The surface this nanobody covers on bacterial acyl carrier protein is mostly helical, a patch of exposed leucines and serines bordered by charged side chains and loops. All structures and outcomes here are computed, with effects on binding judged from predicted complexes and the scoring of their interfaces rather than from experiment.

Target sequence: MTKKEFLEELSNAIQLDYTLREDQDLNEIEEYDSLALLSVSALFSEHFNLEIEGHVLRNCQNVSDLIALAKDHIKD

Starting nanobody: EVQLVESGGGLVQPGGSLTLSCAASGFTISDFILAWYRQAPGKKRELVAGIDRTGSTRYMDSVKGRFTISRDNAKNSVYLQMNSLRAEDTAVYYCAAILFEPPYAEYWGQGTLVTVSS

This is the structural model for those sequences.
């Protein structure tokens, strides 16, 4: 999966009407709430077979932190 | 002892309905995010529905309009009303309770089987 594809999937999982940028601060995104964390966790499990605990996802500060969790599965 | 116990699974015909229940013990669900997941044979576990502390909900696209998640904090329980069931809804359904604030917690039930078959 490319980085662009991951950002699109992540944006869809959070139910945004735009595509997230890599350098975006997660704390400034209202849609990145507890329910979004469930959808993001499901995204990691479904696409990468990675079981990421919810508190790890909640402690991410930037979209790049989410990319780093999936680094072995993301091209470019 | 912390437990989540699912019930209400069974065999149902396509187009039918089931209500799943999940009773929590050893903790109170009030501060937890509650969710139902499912896992069909040979497939990965997938999120079906979630409900937060305020009652806000999210659903996977394939179940929107057919399934309803609800919580009853007084009964320490979470429910999944499943309507218009299809063969592809056949799976083991799991209840989960997640606390995203310290001291952090994630609890899972043992699952209840739902089979949709004629």
């Amino acid at each position: 999966m490319t980085k662009k594809e991951f950002l699109e999937e992540l944006s869809n999982a959070i139910q945004l009407d735009y595509t997230l940028r890599e350098d975006q601060d997660l704390n400034e995104i209202e849609e990145y709430d507890s329910l979004a964390l469930l959808s993001v966790s499901a995204l990691f499990s479904e696409h990468f077979n990675l079981e990421i605990e919810g508190h790890v996802l909640r402690n991410c500060q930037n979209v790049s932190d989410l990319i780093a969790l999936a680094k072995d599965h993301i091209k470019d | 002892e912390v437990q989540l116990v699912e019930s209400g699974g069974g065999l149902v015909q396509p187009g039918g309905s089931l209500t799943l229940s999940c009773a929590a013990s050893g903790f109170t669900i009030s501060d937890f995010i509650l969710a139902w997941y499912r896992q069909a044979p040979g497939k990965k576990r997938e999120l079906v529905a979630g409900i937060d502390r305020t009652g806000s909900t999210r659903y996977m696209d394939s179940v929107k309009g057919r399934f309803t998640i609800s919580r009853d904090n007084a009964k320490n329980s979470v429910y999944l009303q499943m309507n218009s069931l299809r063969a592809e809804d056949t799976a083991v359904y799991y209840c989960a309770a997640i606390l995203f604030e310290p001291p952090y917690a994630e609890y899972w039930g043992q699952g209840t089987l739902v089979t949709v078959s004629s």

Residues are numbered sequentially along each chain, not by an antibody scheme. At the start, binder I33 in CDR1, L47 in the framework and F100 in CDR3 gather around target L38, while CDR2 lies over target L35. Each candidate is made from, and compared with, the working design, meaning the best one so far.

What does I33L do in CDR1, where the binder's isoleucine rests against target S34 and L38?

Result: The candidate ranks about level, and the working design is unchanged. Leucine keeps both contacts and adds target L35, but binder F100 leaves target L38, so gain and loss may cancel.

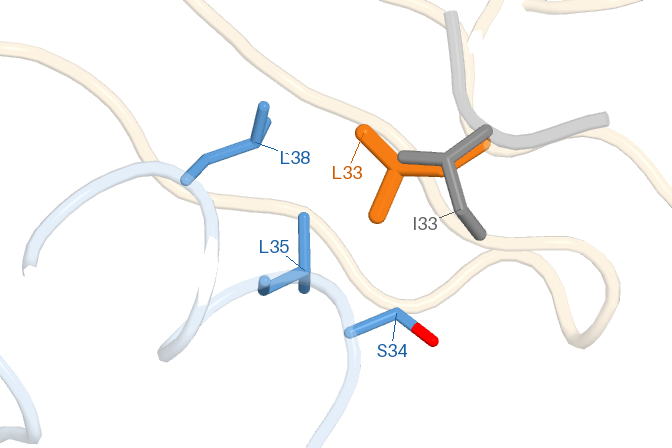
I33L beside target S34, L35 and L38, with the old side chain in gray, the new one in orange and target residues in blue. These views use one predicted model apiece and draw its polar contacts as dashes; the text counts only contacts that most of the models share.

What comes of pairing T54V in CDR2 with L99R in CDR3, when neither original residue has a steady contact with the target?

Result: The ranking hardly moves, and neither substitution is kept. The new side chains also stay clear of the target. A salt bridge appears between binder E101 and target R58, without evident benefit.

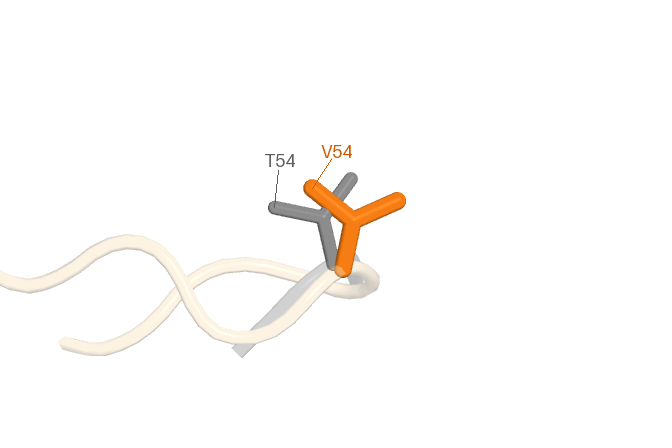
T54V, with no target residue near enough to draw.

How do R58N and Y104T fare together? Binder R58 in CDR2 forms a salt bridge with target D33, hydrogen-bonds to the A13 backbone and touches Q15, L35 and A36. Binder Y104 in CDR3 leans on target H55.

Result: By the score, this is about a tie, and the pair is set aside. N58 retains target Q15 and L35 and hydrogen-bonds to S39. That bond may offset the losses, which include the contact with target H55 and that of binder I33 with target L38.

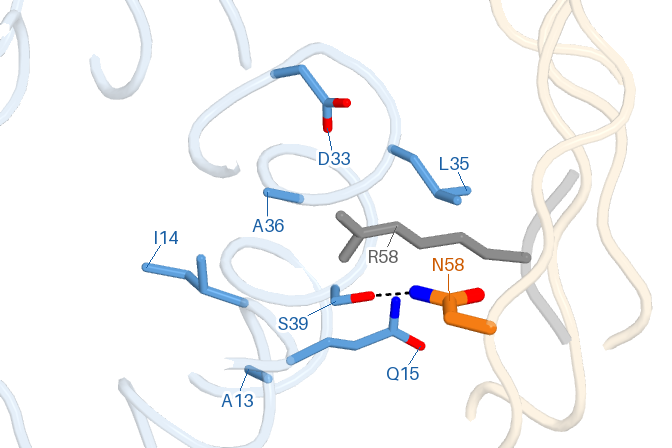
R58N among target A13, Q15, D33, L35, A36 and S39.

What if R58N, again removing the arginine paired with target D33, comes with S56R, at a CDR2 serine that only grazes target L35?

Result: This candidate ranks higher and becomes the working design. R56 takes over the salt bridge to target D33 and lies against L35, while N58 bonds to target S39. Binder A35 now meets target L38, and binder L47 touches target A42 and makes a backbone hydrogen bond to E46, though binder D52 leaves target L35. Engaging both D33 and S39 on the target plausibly explains the gain, but neither substitution is tested alone.

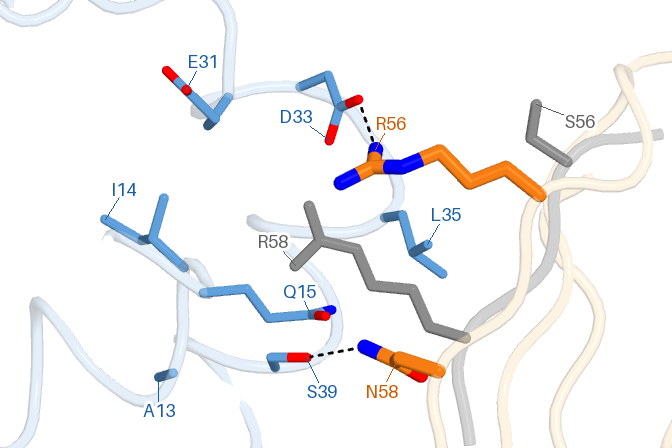
S56R and R58N near target Q15, D33, L35 and S39.

How does the interface respond to I33V, which shortens the CDR1 side chain lying on target S34 and L38?

Result: The valine version is more likely to bind, by the model, and is carried forward. It touches the same target residues, so the contacts do not explain the gain. A smaller branched side chain may simply fit more easily.

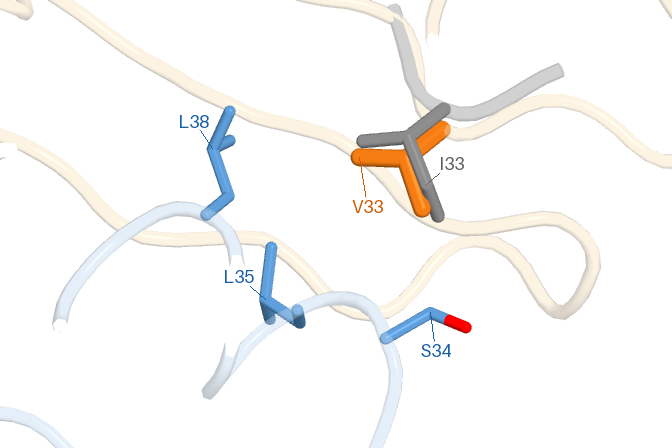
I33V next to target S34, L35 and L38.

What is the effect of F100W in CDR3, where the phenylalanine sits among target S34, L37, L38 and G54?

Result: Tryptophan ranks lower, so F100 stays. W100 gains a hydrogen bond to the backbone of target S34, but both it and binder V33 lose target L38. The larger ring probably disturbs nonpolar packing that is worth more than the added bond.

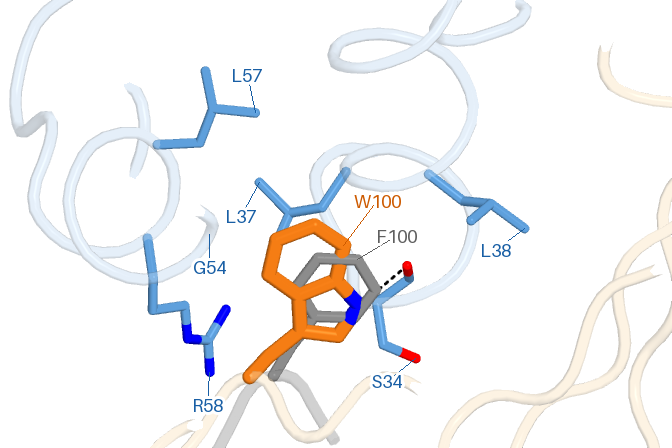
F100W with target S34, L37, L38, G54, L57 and R58.

Does A105L matter, at a CDR3 alanine with no lasting target contact?

Result: Predicted binding is about the same, and alanine is retained. Leucine does not engage the target either. Binder K44 in the framework picks up contact with target S45 and a salt bridge to target E51, without lifting the rank.

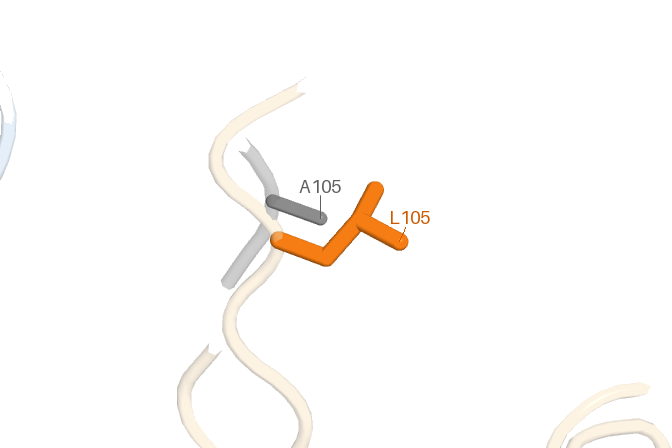
A105L, with no target residue within drawing distance.

What happens with D52N and R53E in CDR2? Binder D52 sits close to the like charge of target D33, and binder R53 has no regular partner on the target.

Result: The pair is superior by the score, and both join the working design. N52 hydrogen-bonds to target D33 and S34 and touches L35, while E53 also bonds to target S34. Exchanging a carboxylate for an amide of similar size likely turns repulsion into a hydrogen bond, although the share of each substitution cannot be separated.

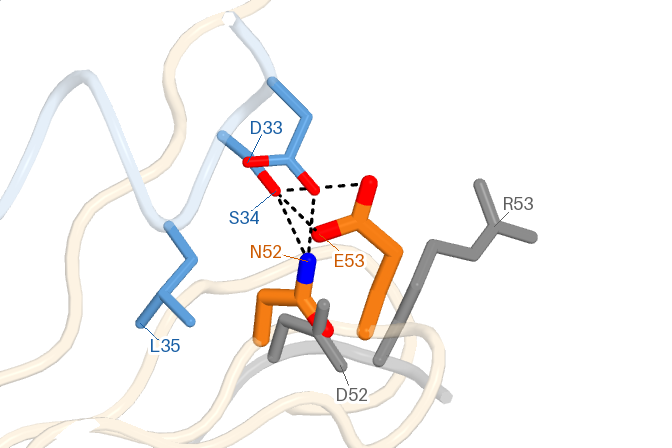
D52N and R53E facing target D33, S34 and L35.

Where does a candidate with N58D and F100I stand? Binder N58 touches target Q15 and L35 and bonds to S39. Binder F100 now contacts target L37, L38 and G54, and its backbone bonds to target R58.

Result: It ranks far lower and is dropped. D58 keeps the asparagine's contacts, but I100 loses target L38 and G54. Binder A35 also leaves target L38, and the bonds from binder L47 to target E46 and binder N52 to target S34 disappear, despite new contacts from binder K44 and I98. The missing ring, added negative charge near target D33, or both could be responsible.

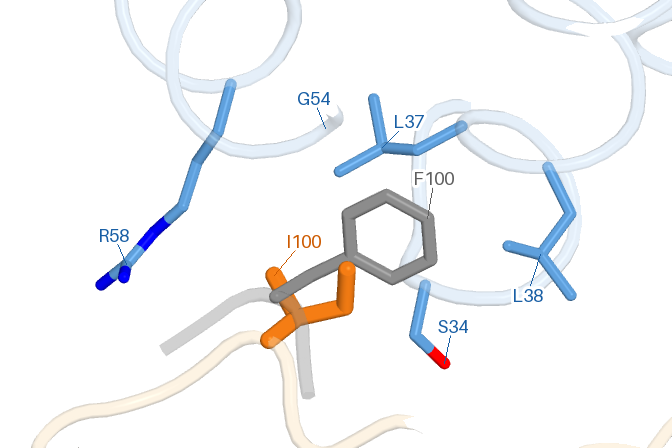
F100I amid target S34, L37, L38, G54 and R58.

What about N58L alone, replacing the binder amide that touches target Q15 and L35 and bonds to S39?

Result: By the model, the candidate is less likely to bind, and N58 remains. Leucine holds only target L35, while binder K44 gains a bond to the backbone of target S45. A hydrocarbon side chain cannot hydrogen-bond to target S39, which suggests this site prefers a polar group.

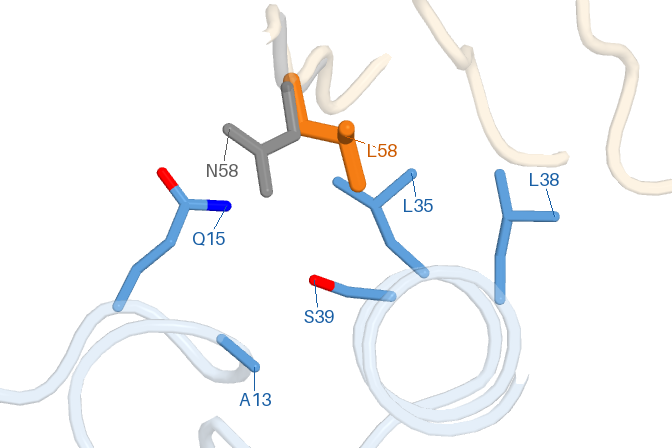
N58L alongside target Q15, L35, L38 and S39.

How do L34N and E53T affect the design? Binder L34 in CDR1 just brushes target L38, and binder E53 bonds to target S34.

Result: The design is far inferior by the score, so neither is adopted. Neither new residue holds a steady contact, and binder N52 also loses its bond to target S34. Losing the bonds to that serine is a likely cost, though a polar residue at binder position 34, which usually faces the nanobody core, may also hurt.

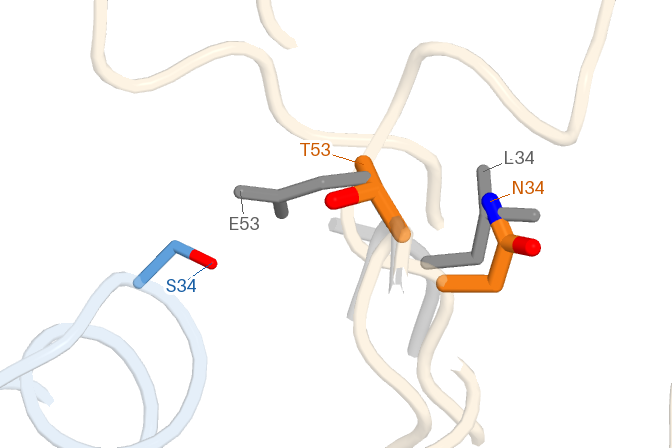
L34N and E53T, shown with target S34.

What follows from I51M and E53L in CDR2, where the isoleucine has only marginal contact with target L35 and the glutamate bonds to target S34?

Result: This pair ranks far below the working design and is discarded. M51 stays peripheral, L53 merely skims target S34, and binder N52 again loses its bond there. The repeated pattern suggests that E53 supports the hydrogen bonding around this serine, though it is not changed in isolation.

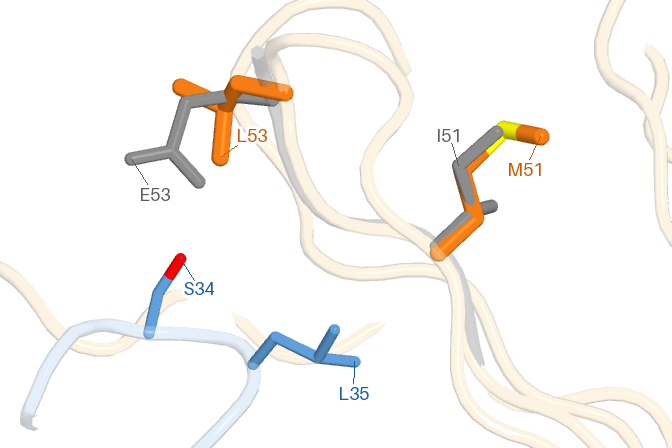
I51M and E53L near target S34 and L35.

What does F100L do, putting an aliphatic side chain in place of the binder ring that contacts target L37, L38 and G54?

Result: The model makes binding far less likely, and phenylalanine is kept. L100 reaches target S34, L37 and G54 but misses L38. As in the candidate carrying F100I, binder A35 leaves target L38, and binder L47 and N52 lose their bonds to target E46 and S34. Hydrophobicity alone seems insufficient, and the flat ring may help seat the whole interface.

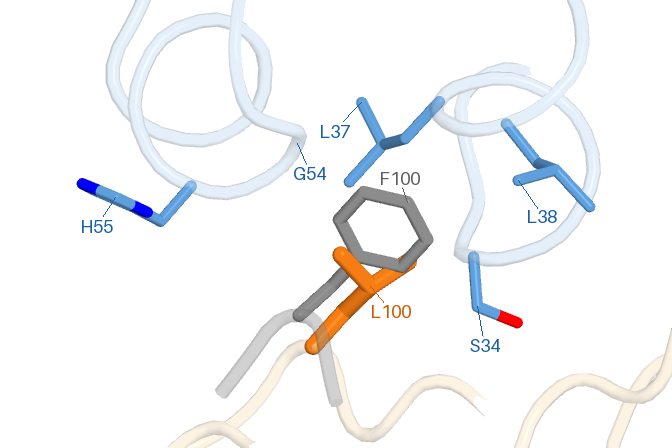
F100L among target S34, L37, L38, G54 and H55.

How do R56K and T57F in CDR2 compare? Binder R56 pairs with target D33 and touches L35, while binder T57 scarcely reaches target Q15 and L35.

Result: They rank about even with the working design, which stands. Lysine preserves the arginine's contacts, and F57 remains at the margin. Hydrogen bonds from binder N52 to target D33 and binder N58 to target S39 vanish at no clear cost. Either positive side chain appears to serve at position 56.

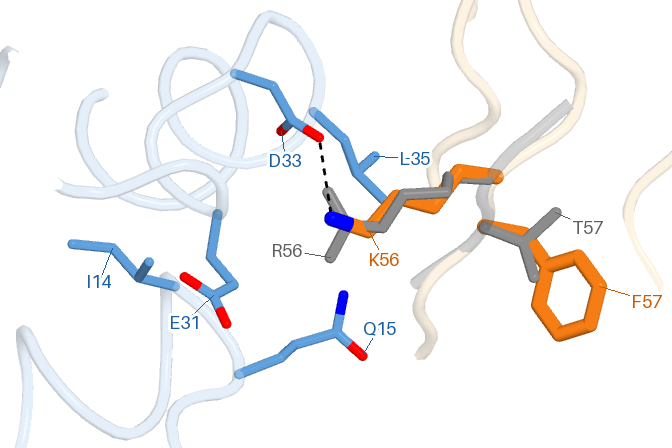
R56K and T57F beside target Q15, E31, D33 and L35.

What happens when V33Y is combined with I51L? Binder V33 nestles against target S34 and L38, and binder I51 lightly touches target L35.

Result: The candidate ranks far lower and is not kept. No reliable binding arrangement is predicted, so its contacts cannot be read. Tyrosine may be too bulky for a site that accepts valine, isoleucine and leucine, but a role for I51L cannot be excluded.

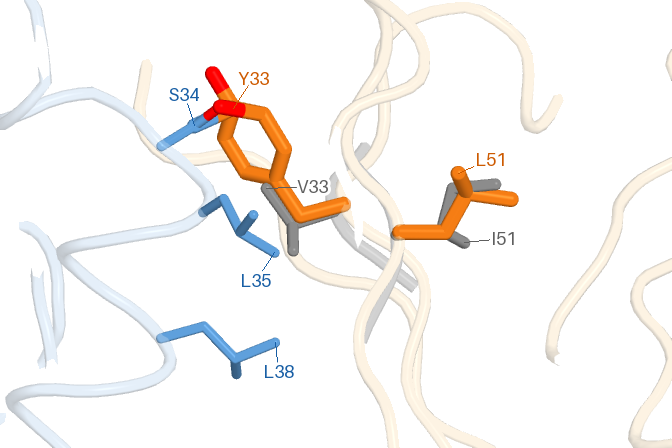
V33Y and I51L, drawn with target S34, L35 and L38.

What do L34I and N52V bring? Binder L34 is at the fringe of target L38, while binder N52 bonds to target D33 and S34 and rests on L35.

Result: By the score they are much inferior, and the working design holds. I34 has no stable contact, and V52 touches target S34 and L35 without hydrogen bonds. Binder E53 loses its bond to target S34, and binder V33 loses target L38. Removal of the amide is a plausible cause, though not an isolated one.

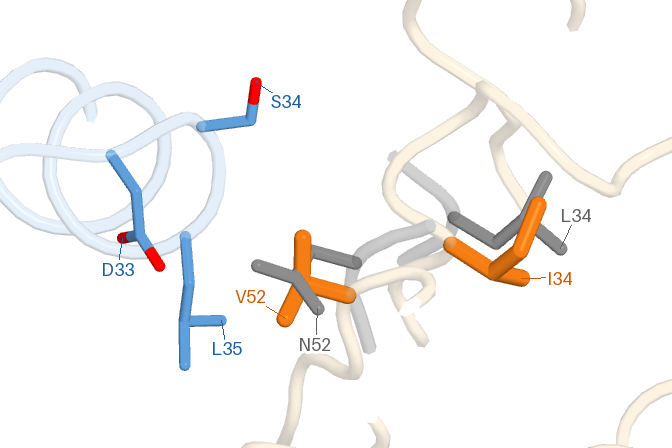
L34I and N52V by target D33, S34 and L35.

And G50S with N52T? Binder G50 in CDR2 makes only glancing contact with target L35 and L38, and binder N52 supplies bonds to target D33 and S34.

Result: This candidate is far less likely to bind, by the model, and is rejected. Its placement on the target is too uncertain to assign contacts. Serine might crowd the target leucines, or threonine might lack the reach of asparagine.

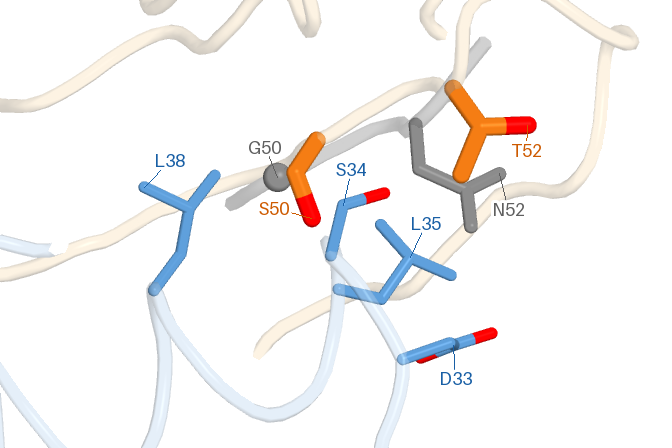
G50S and N52T with target D33, S34, L35 and L38.

How does CDR3 take F100Y and Y104D, when binder F100 lies against target L37, L38 and G54, and binder Y104 against target H55?

Result: The rank is essentially unchanged, and neither is carried forward. Y100 preserves the ring's contacts, adds target S34 and bonds to the backbone of target L38. D104 gives up target H55 for a salt bridge with target R58, which binder P102 now touches too. Binder E101 loses its own bridge to that arginine, so one ion pair may just replace another.

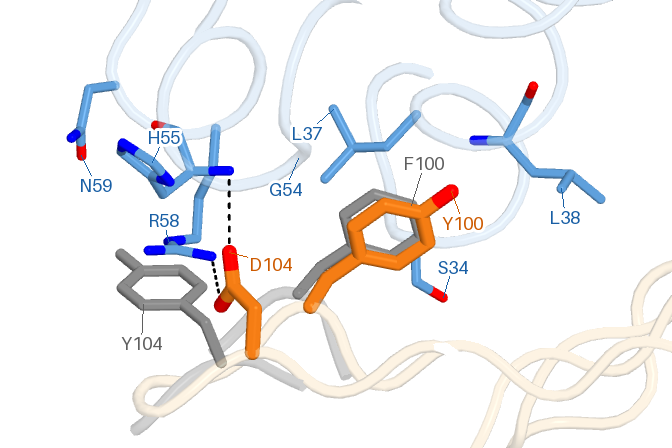
F100Y and Y104D near target S34, L37, L38, G54, H55 and R58.

What does I51E do, placing a charge at a CDR2 position that hardly meets target L35?

Result: The two designs are comparable by the score, and I51 stays. Glutamate is just as peripheral, and binder N52 gains some packing against target S34. This side chain seems to contribute little to the interface, which says nothing about its role in folding.

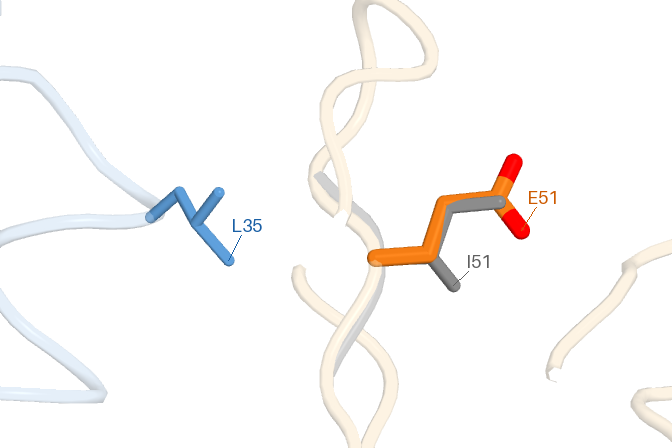
I51E, shown with target L35.

The best design overall carries I33V, D52N, R53E, S56R and R58N. It ranks far higher than the starting nanobody, and its interface is predicted with confidence.

Final sequence: EVQLVESGGGLVQPGGSLTLSCAASGFTISDFVLAWYRQAPGKKRELVAGINETGRTNYMDSVKGRFTISRDNAKNSVYLQMNSLRAEDTAVYYCAAILFEPPYAEYWGQGTLVTVSS

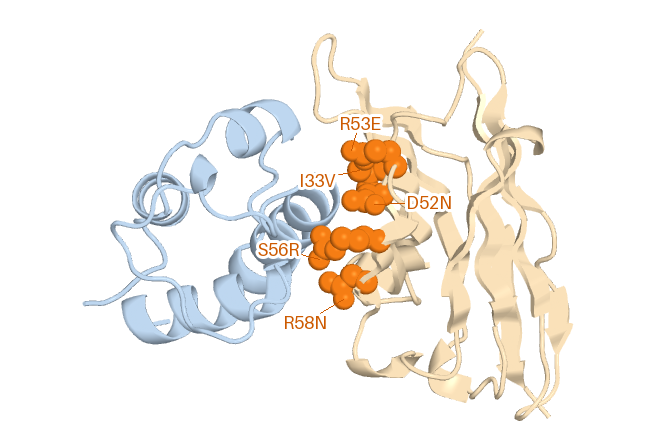
The whole final complex, with the target in pale blue, the binder in pale orange and side chains that differ from the start as orange spheres.

Against this target, the predictions favor close nonpolar packing around target L38, supplied by binder V33, A35, L47 and F100. Position 33 does best with a small branched side chain. Position 100 favors phenylalanine, with tyrosine tolerated alongside Y104D, whereas the other residues tried there lose target L38. Nearby, binder E101 offers a negative charge to target R58, and binder Y104 covers target H55, a contact that appears replaceable.

Around target D33, S34 and S39, the predictions favor a polar CDR2: a neutral amide at binder position 52, glutamate at 53, a positive side chain at 56 and asparagine at 58, with 52, 56 and 58 also lying against target L35. They argue against leucine at 58 and against tryptophan or an aliphatic residue at 100. Less directly, since the evidence comes from paired substitutions, they discourage a bulky ring at 33, an acidic or beta-branched residue at 52, and giving up the glutamate at 53.